Editing a nanobody against a site-specific integrase

The target is a site-specific integrase from Gammaproteobacteria: MSKSPFIESIRNVLRTKRYSLKTEKAYLYWVRKFIYFHQKRHPAQLREAAIEQFLTHLAVEAKVSPLTQNQALCALIFMYRHVLNVELEHMQFQFAKTPK

The starting nanobody, numbered sequentially along its chain: QVQLQESGGGLVQAGGSLRLSCAASGTIFKIVVIGWYRQAPGKEREFVATIVSASNTNYADSVKGRFTISRDNAKNTVYLQMNSLKPEDTAVYYCAVDVDVLGDWAYWGQGTQVTVSS

Here is the predicted structure of the unmutated complex.
């Protein structure tokens, strides 16, 4: 059970919007990964460039599938748009490659 | 370091309203989430409401529809509008802030007394 008020706020928004438990787990996973990637900086102090860096890391270093990278992107867009009330502009990042 | 000062408590008749304020000072740029808790004598402190942004608030079931949390970032102040007050709402109300995005509540105010008479 998380004691973080911020993580709980994200969970509350997901449940209010009636997201599935599977989606809730996935989104919270990616939000935590993003936070740790940026050395526990508050996401409200970060913008598009921070998201781009993380997604590029997933593609290049972690070598995740395009589906996995897209799931991470969706989770982060959800957090910024619906939890932090921040509109995101167009982003450019290294796309994950389809596995052979 | 963050300092919190609550105000706006007092005595009110059942059915009345009060507006609590929580003014923050210090390293306020580190504040992630702001919340209100309350504690009645002999009881555990209980959750009342939290706010991350204007569109991201959460309330205890016992206060939904009666209490509204809001935040004025320009004034570094959080408000708790309490309507349709009941004697069960009698408590010391505390504001709290989270400054670690993955951590627990870090700083608490001194509290303000709210007393609702029947």
């Amino acid at each position: 059970m998380s004691k973080s008020p911020f993580i709980e706020s994200i969970r509350n928004v997901l449940r209010t919007k009636r997201y599935s438990l599977k989606t809730e787990k996935a989104y919270l996973y990616w939000v935590r990964k993003f936070i740790y990637f940026h050395q526990k900086r508050h996401p409200a102090q970060l913008r598009e460039a921070a998201i781009e860096q993380f997604l590029t890391h997933l593609a290049v270093e972690a070598k995740v599938s395009p589906l996995t990278q897209n799931q991470a992107l969706c989770a982060l867009i959800f957090m910024y748009r619906h939890v932090l009330n921040v509109e995101l502009e167009h982003m450019q990042f290294q796309f994950a490659k389809t596995p052979k | 370091q963050v300092q919190l000062q609550e105000s706006g408590g007092g005595l009110v008749q059942a059915g009345g309203s009060l507006r609590l304020s929580c003014a923050a000072s210090g390293t306020i740029f580190k504040i992630v989430v702001i919340g209100w808790y309350r504690q009645a004598p002999g009881k555990e402190r209980e959750f009342v409401a939290t706010i991350v942004s204007a569109s991201n608030t959460n309330y205890a079931d016992s206060v939904k529809g009666r209490f509204t949390i809001s935040r004025d970032n320009a004034k570094n102040t959080v408000y708790l509008q309490m309507n349709s007050l009941k004697p069960e709402d009698t408590a010391v109300y505390y504001c709290a802030v989270d400054v670690d995005v993955l951590g627990d509540w870090a700083y608490w105010g001194q509290g303000t007394q709210v007393t609702v008479s029947s």

All structures and binding outcomes here come from computation, not from measurement.

Trial 1. V32H+W105Y replaces a CDR1 valine lying against target F6 and H42, and a CDR3 tryptophan resting on target P5. The model predicts greatly impaired binding. The variant has no reliable pose, so its contacts are unknown. Histidine may be too bulky or polar here, or tyrosine may cover the proline less well.

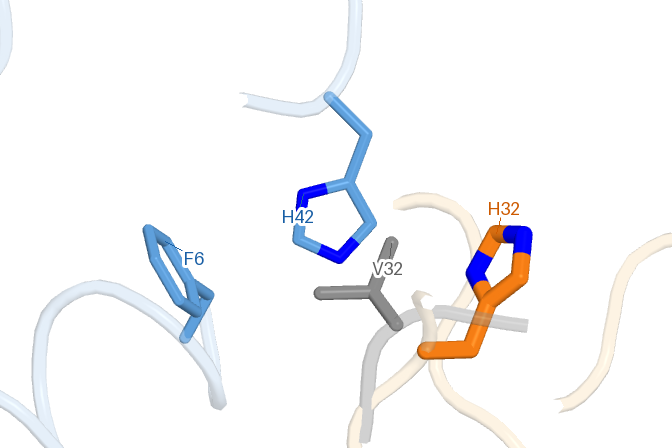
V32H laid onto the earlier pose, with the old side chain gray, the new one orange, and target F6 and H42 blue. Each close-up shows one of several predicted models, with close polar atoms joined by dashes; the text follows the consensus of the predictions, so the two can differ.

Trial 2. L102I+G103L edits CDR3, where the leucine nestles among target I7, I35, Y36 and K40, and the glycine grazes target K3, S4 and P5. Checked in silico, the pair looks like a downgrade. No trustworthy pose emerges. Branching nearer the backbone, or losing a flexible glycine, may distort the loop.

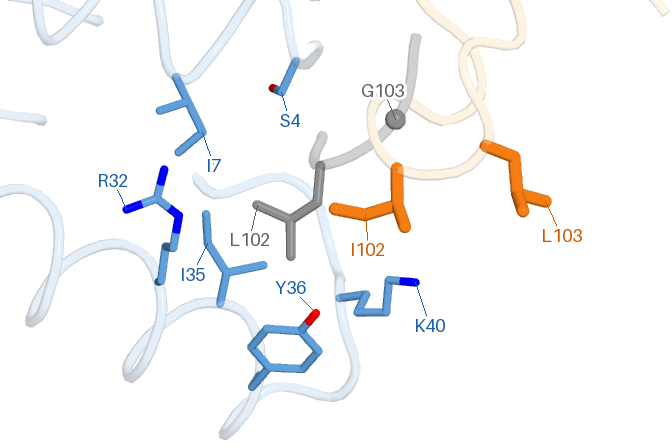
L102I+G103L laid onto the earlier pose, near target S4, I7, R32, I35, Y36 and K40.

Trial 3. V32T+W105Y again replaces the valine touching target F6 and H42 and the tryptophan touching target P5. The variant is predicted to bind far worse than the running best. Its placement is uncertain. W105Y, shared with trial 1, is a suspect, but both trials also make binder position 32 more polar.

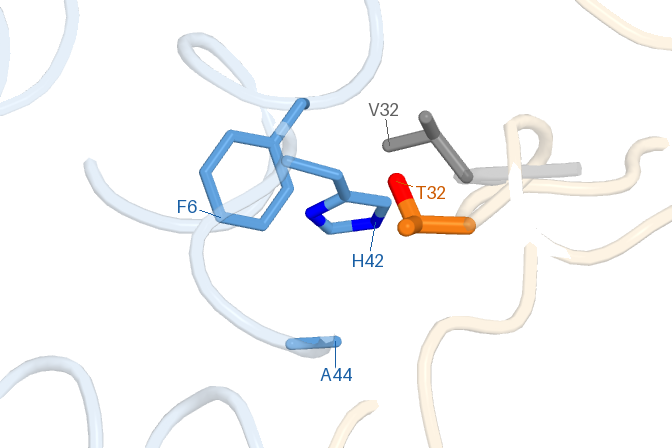
V32T laid onto the earlier pose, near target F6, H42 and A44.

Trial 4. S53T+S55R changes two CDR2 serines, the first brushing target V83, L84 and N85, the second target H82 and N85. In the model, the variant performs better than the running best, and both edits carry forward. Binder T53 contacts target L84 and N85 and hydrogen-bonds to the latter, which binder R55 also touches. The larger side chains plausibly close a gap, though their separate contributions are unknown.

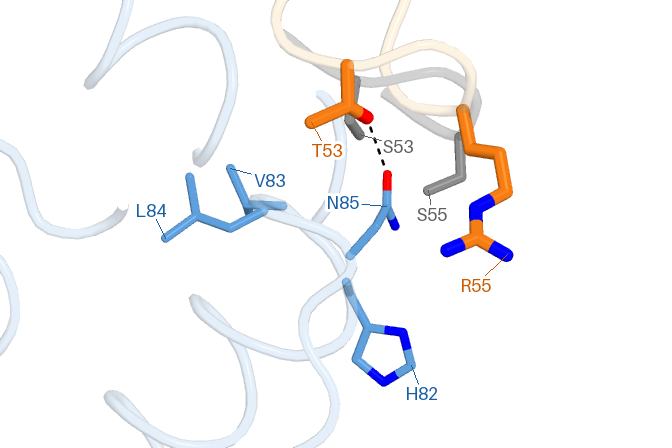
S53T+S55R beside target H82, V83, L84 and N85.

Trial 5. V33G+V101L replaces two valines. The first, in CDR1, covers target P5 and F6; the second, in CDR3, meets target F6, I35 and P43 and makes a backbone hydrogen bond to target S4. With these edits, the target is expected to find the binder a far looser partner. The model cannot place it reliably. Glycine removes a hydrophobic side chain and leucine may crowd its neighbors, so either could be responsible.

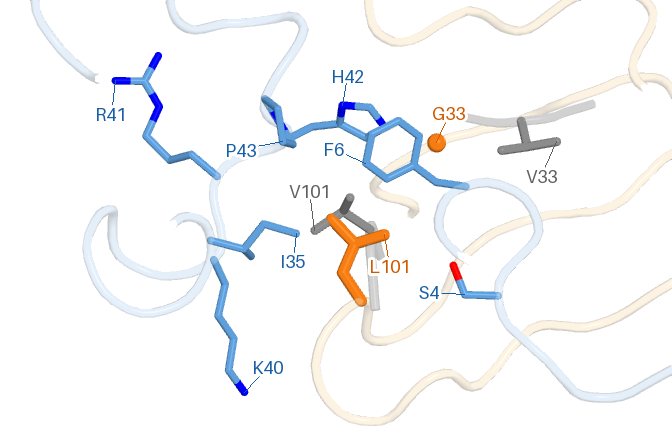
V33G+V101L with target residues including S4, F6, I35 and P43.

Trial 6. I31Y changes a CDR1 residue with no consistent target contact. The variant is computed to bind about as strongly as the running best, which stays. The tyrosine finds no steady partner either, probably explaining the tie, although binder V101 loses touch with target P43.

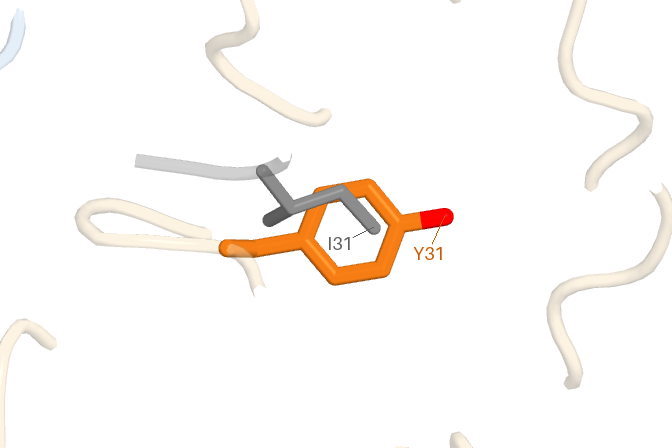
I31Y, with no target residue near enough to draw.

Trial 7. N58L replaces a CDR2 asparagine that only skims target N12 in the running best. The model's output is impaired binding. Leucine sits more fully against that residue, while binder V101 loses target P43. A hydrophobic group may be a poor partner for the target's polar amide.

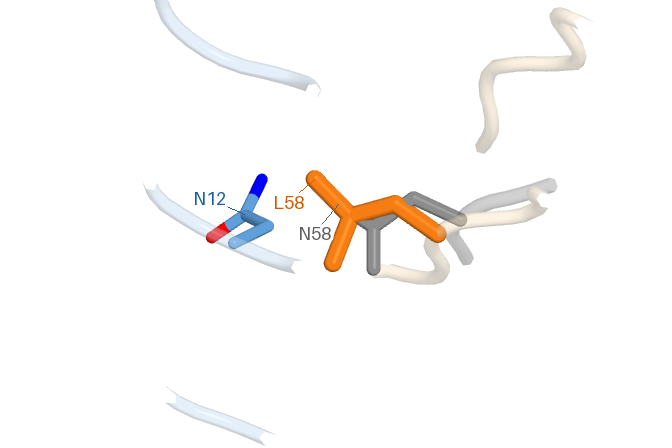
N58L beside target N12.

Trial 8. N58R changes the same asparagine, lightly touching target N12. In silico it looks like a wash, and is not kept. Arginine also leans on target N12, and binder V101 again loses target P43. Since the contacts match those of leucine, arginine's polar tip may be why it is better tolerated.

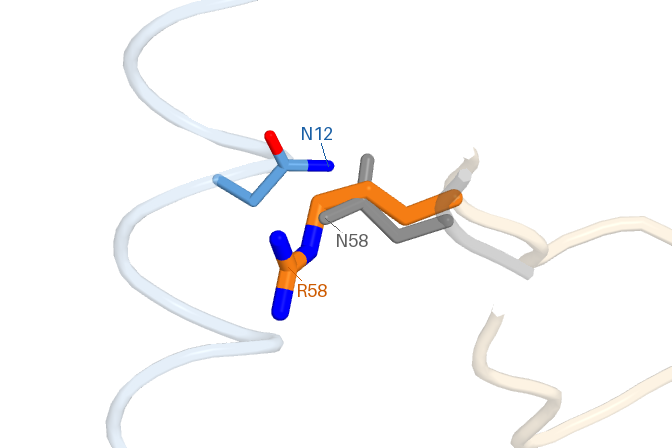
N58R beside target N12.

Trial 9. I34T+V101P changes a CDR1 isoleucine with no stable target contact, and the valine that touches target F6, I35 and P43 and bonds to target S4. The variant probably binds better, according to the model, and both edits carry forward. Binder T34 still lacks a steady contact. Binder P101 keeps the backbone hydrogen bond and trades target F6 for K40 and H42. Proline may stiffen CDR3 in a suitable shape, though an indirect effect of the threonine cannot be excluded.

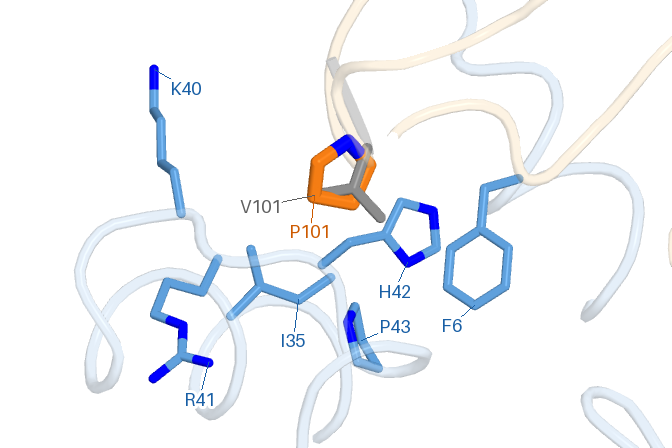
V101P among target F6, I35, K40, R41, H42 and P43.

Trial 10. R55S+P101Y removes the arginine on target N85 and the proline that bonds to target S4 and meets target I35, K40, H42 and P43. The modelled variant performs worse than the running best. Its pose differs: binder Y101 touches target R41 and forms a backbone-to-backbone hydrogen bond with target K40, while binder S55 scarcely reaches target N85. Tyrosine may be too large for the proline's niche.

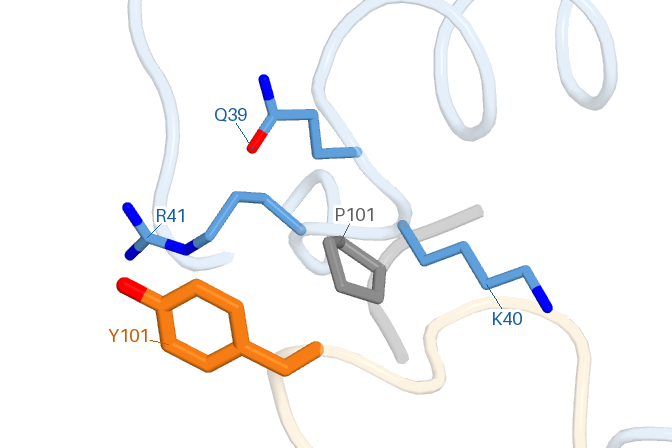
P101Y near target Q39, K40 and R41, with the old binder laid onto the new pose.

Trial 11. V33E+N56G replaces the valine on target P5 and F6, and a CDR2 asparagine hydrogen-bonded to the backbone of target V83. The target is predicted to find this a much looser partner. Binder E33 retains only target F6, and binder G56 loses the hydrogen bond. Binder V32 also loses target F6 and A44, and binder T53 loses target L84, although binder R55 gains a backbone bond to target N85. Both the charge on a hydrophobic patch and the missing asparagine bond could be costly.

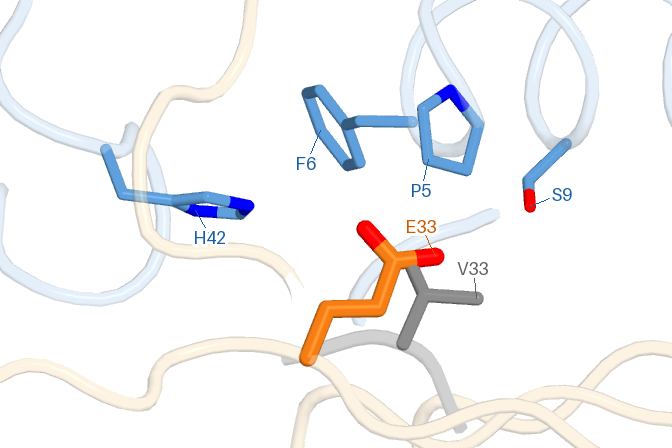
V33E near target P5, F6, S9 and H42.

Trial 12. D98Q changes a CDR3 aspartate resting on target P5. The variant is computed to bind more strongly than the running best, and the edit carries forward. Binder Q98 touches target P5 and F6, and hydrogen-bonds to target S4 and the F6 backbone. Glutamine is longer, neutral and able to donate hydrogen bonds, which likely explains the gain. Elsewhere, binder V52 and L102 gain target F6 and R32 respectively, while binder V32 and P101 lose target A44 and H42.

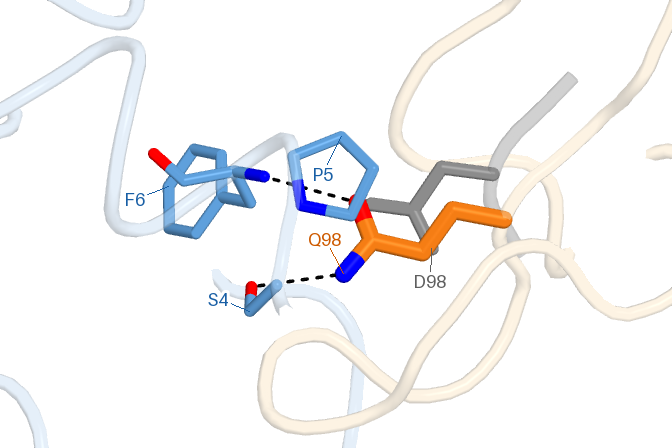
D98Q beside target S4, P5 and F6.

Trial 13. K30H+P101L changes a CDR1 lysine with no lasting target contact, and the proline engaging target S4, I35, K40 and P43. The model reports impaired binding. Binder H30 finds no steady partner. Binder L101 keeps the proline's contacts and adds target F6, but binder L102 loses target R32. Loop shape may matter more here than added contact.

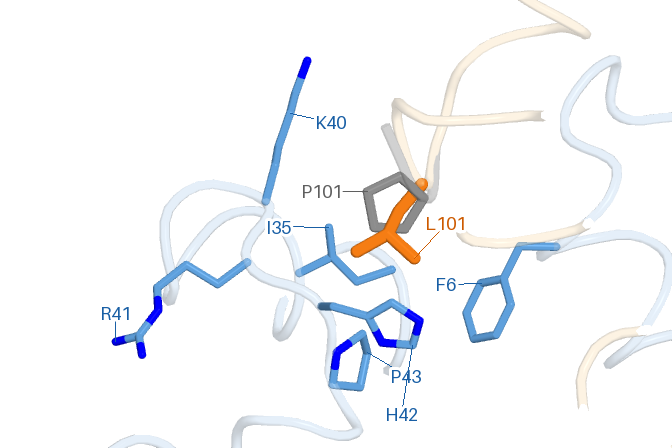
P101L among target F6, I35, K40, R41, H42 and P43.

Trial 14. I31D+N58Y replaces an isoleucine whose backbone now hydrogen-bonds to target H42, and the asparagine grazing target N12. Checked in silico, this looks like a downgrade. Binder D31 loses that bond and touches target Q45, while binder Y58 lies against target N12. Binder P101 gains target R41 and H42, but binder V32 loses target F6 and H42, and binder V33 loses target P5. A loosened CDR1 seems the likely cost, though neither edit is tested alone.

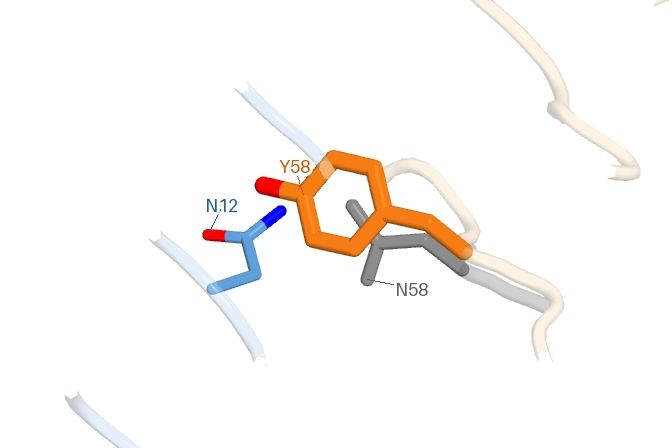
N58Y beside target N12.

Trial 15. V52L+D100E lengthens a CDR2 valine touching target F6 and a CDR3 aspartate salt-bridged to target K40. Predicted binding is about equal, and the running best stays. Binder L52 adds target V83, while binder E100 loses the salt bridge. Binder P101 gains target F6, R41 and H42, and binder L102 loses target R32. The gains and losses may cancel.

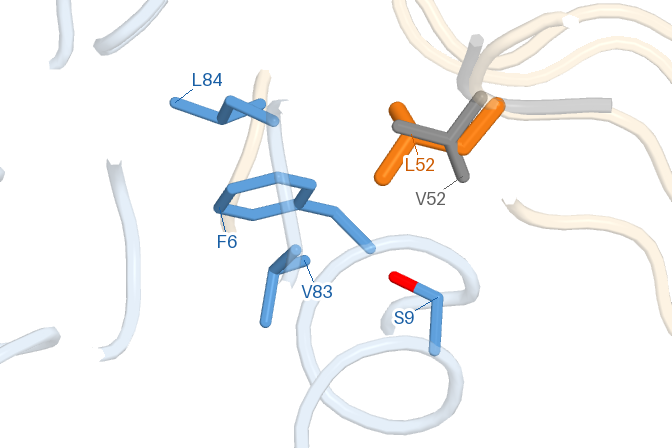
V52L near target F6, S9, V83 and L84.

Trial 16. V33I+P101S changes the valine on target P5 and F6, and the proline engaging target S4, I35, K40 and P43. In the model, the variant performs far worse than the running best. Binder I33 keeps only target P5, and binder S101 keeps only target I35 and the backbone bond to target S4. Isoleucine may overfill its site, and serine lacks proline's rigid, nonpolar ring.

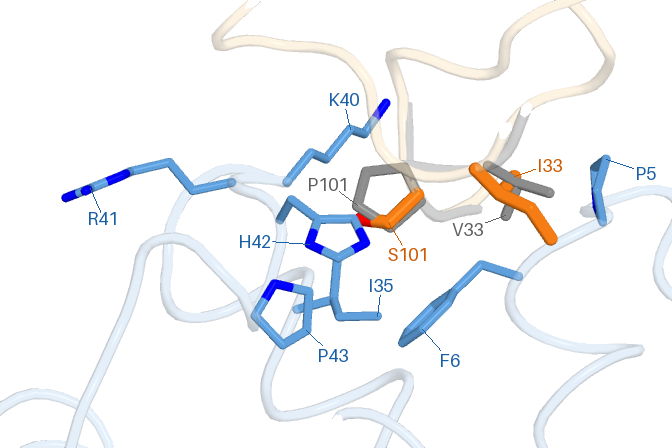
V33I+P101S with target residues including P5, F6, I35, K40 and P43.

The overall best carries I34T+S53T+S55R+D98Q+V101P and is predicted to bind far better than the start: QVQLQESGGGLVQAGGSLRLSCAASGTIFKIVVTGWYRQAPGKEREFVATIVTARNTNYADSVKGRFTISRDNAKNTVYLQMNSLKPEDTAVYYCAVQVDPLGDWAYWGQGTQVTVSS

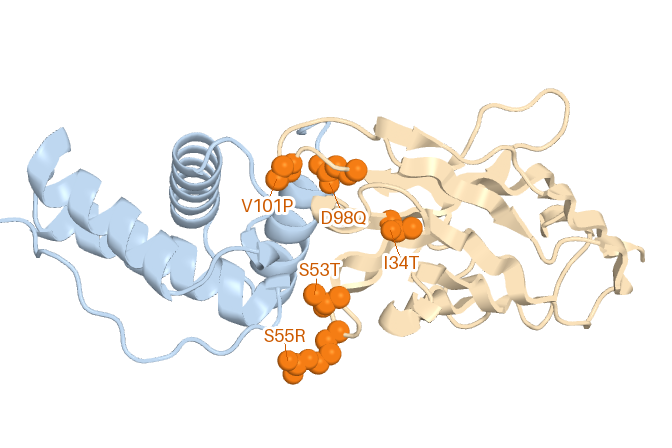
The final complex, with the target pale blue, the binder pale orange, and side chains that differ from the start as orange spheres.

The predictions favor a binder that surrounds target S4, P5 and F6. That means compact valines at binder positions 32 and 33, tryptophan at 105, and a hydrogen-bonding glutamine at 98, the only gain traced to a single edit. Around target I35, they favor proline at binder position 101 and leucine at 102, with binder D100 pairing with target K40. Along target V83 to N85, they favor binder T53 and R55 together, beside the hydrogen bond from binder N56.

The predictions argue against glycine, glutamate or isoleucine at binder position 33, leucine, tyrosine or serine at 101, and a polar residue at 32 combined with tyrosine at 105, though all of this rests on paired edits. Enlarging binder position 58 brings no predicted gain, so added contact alone is not enough for this target.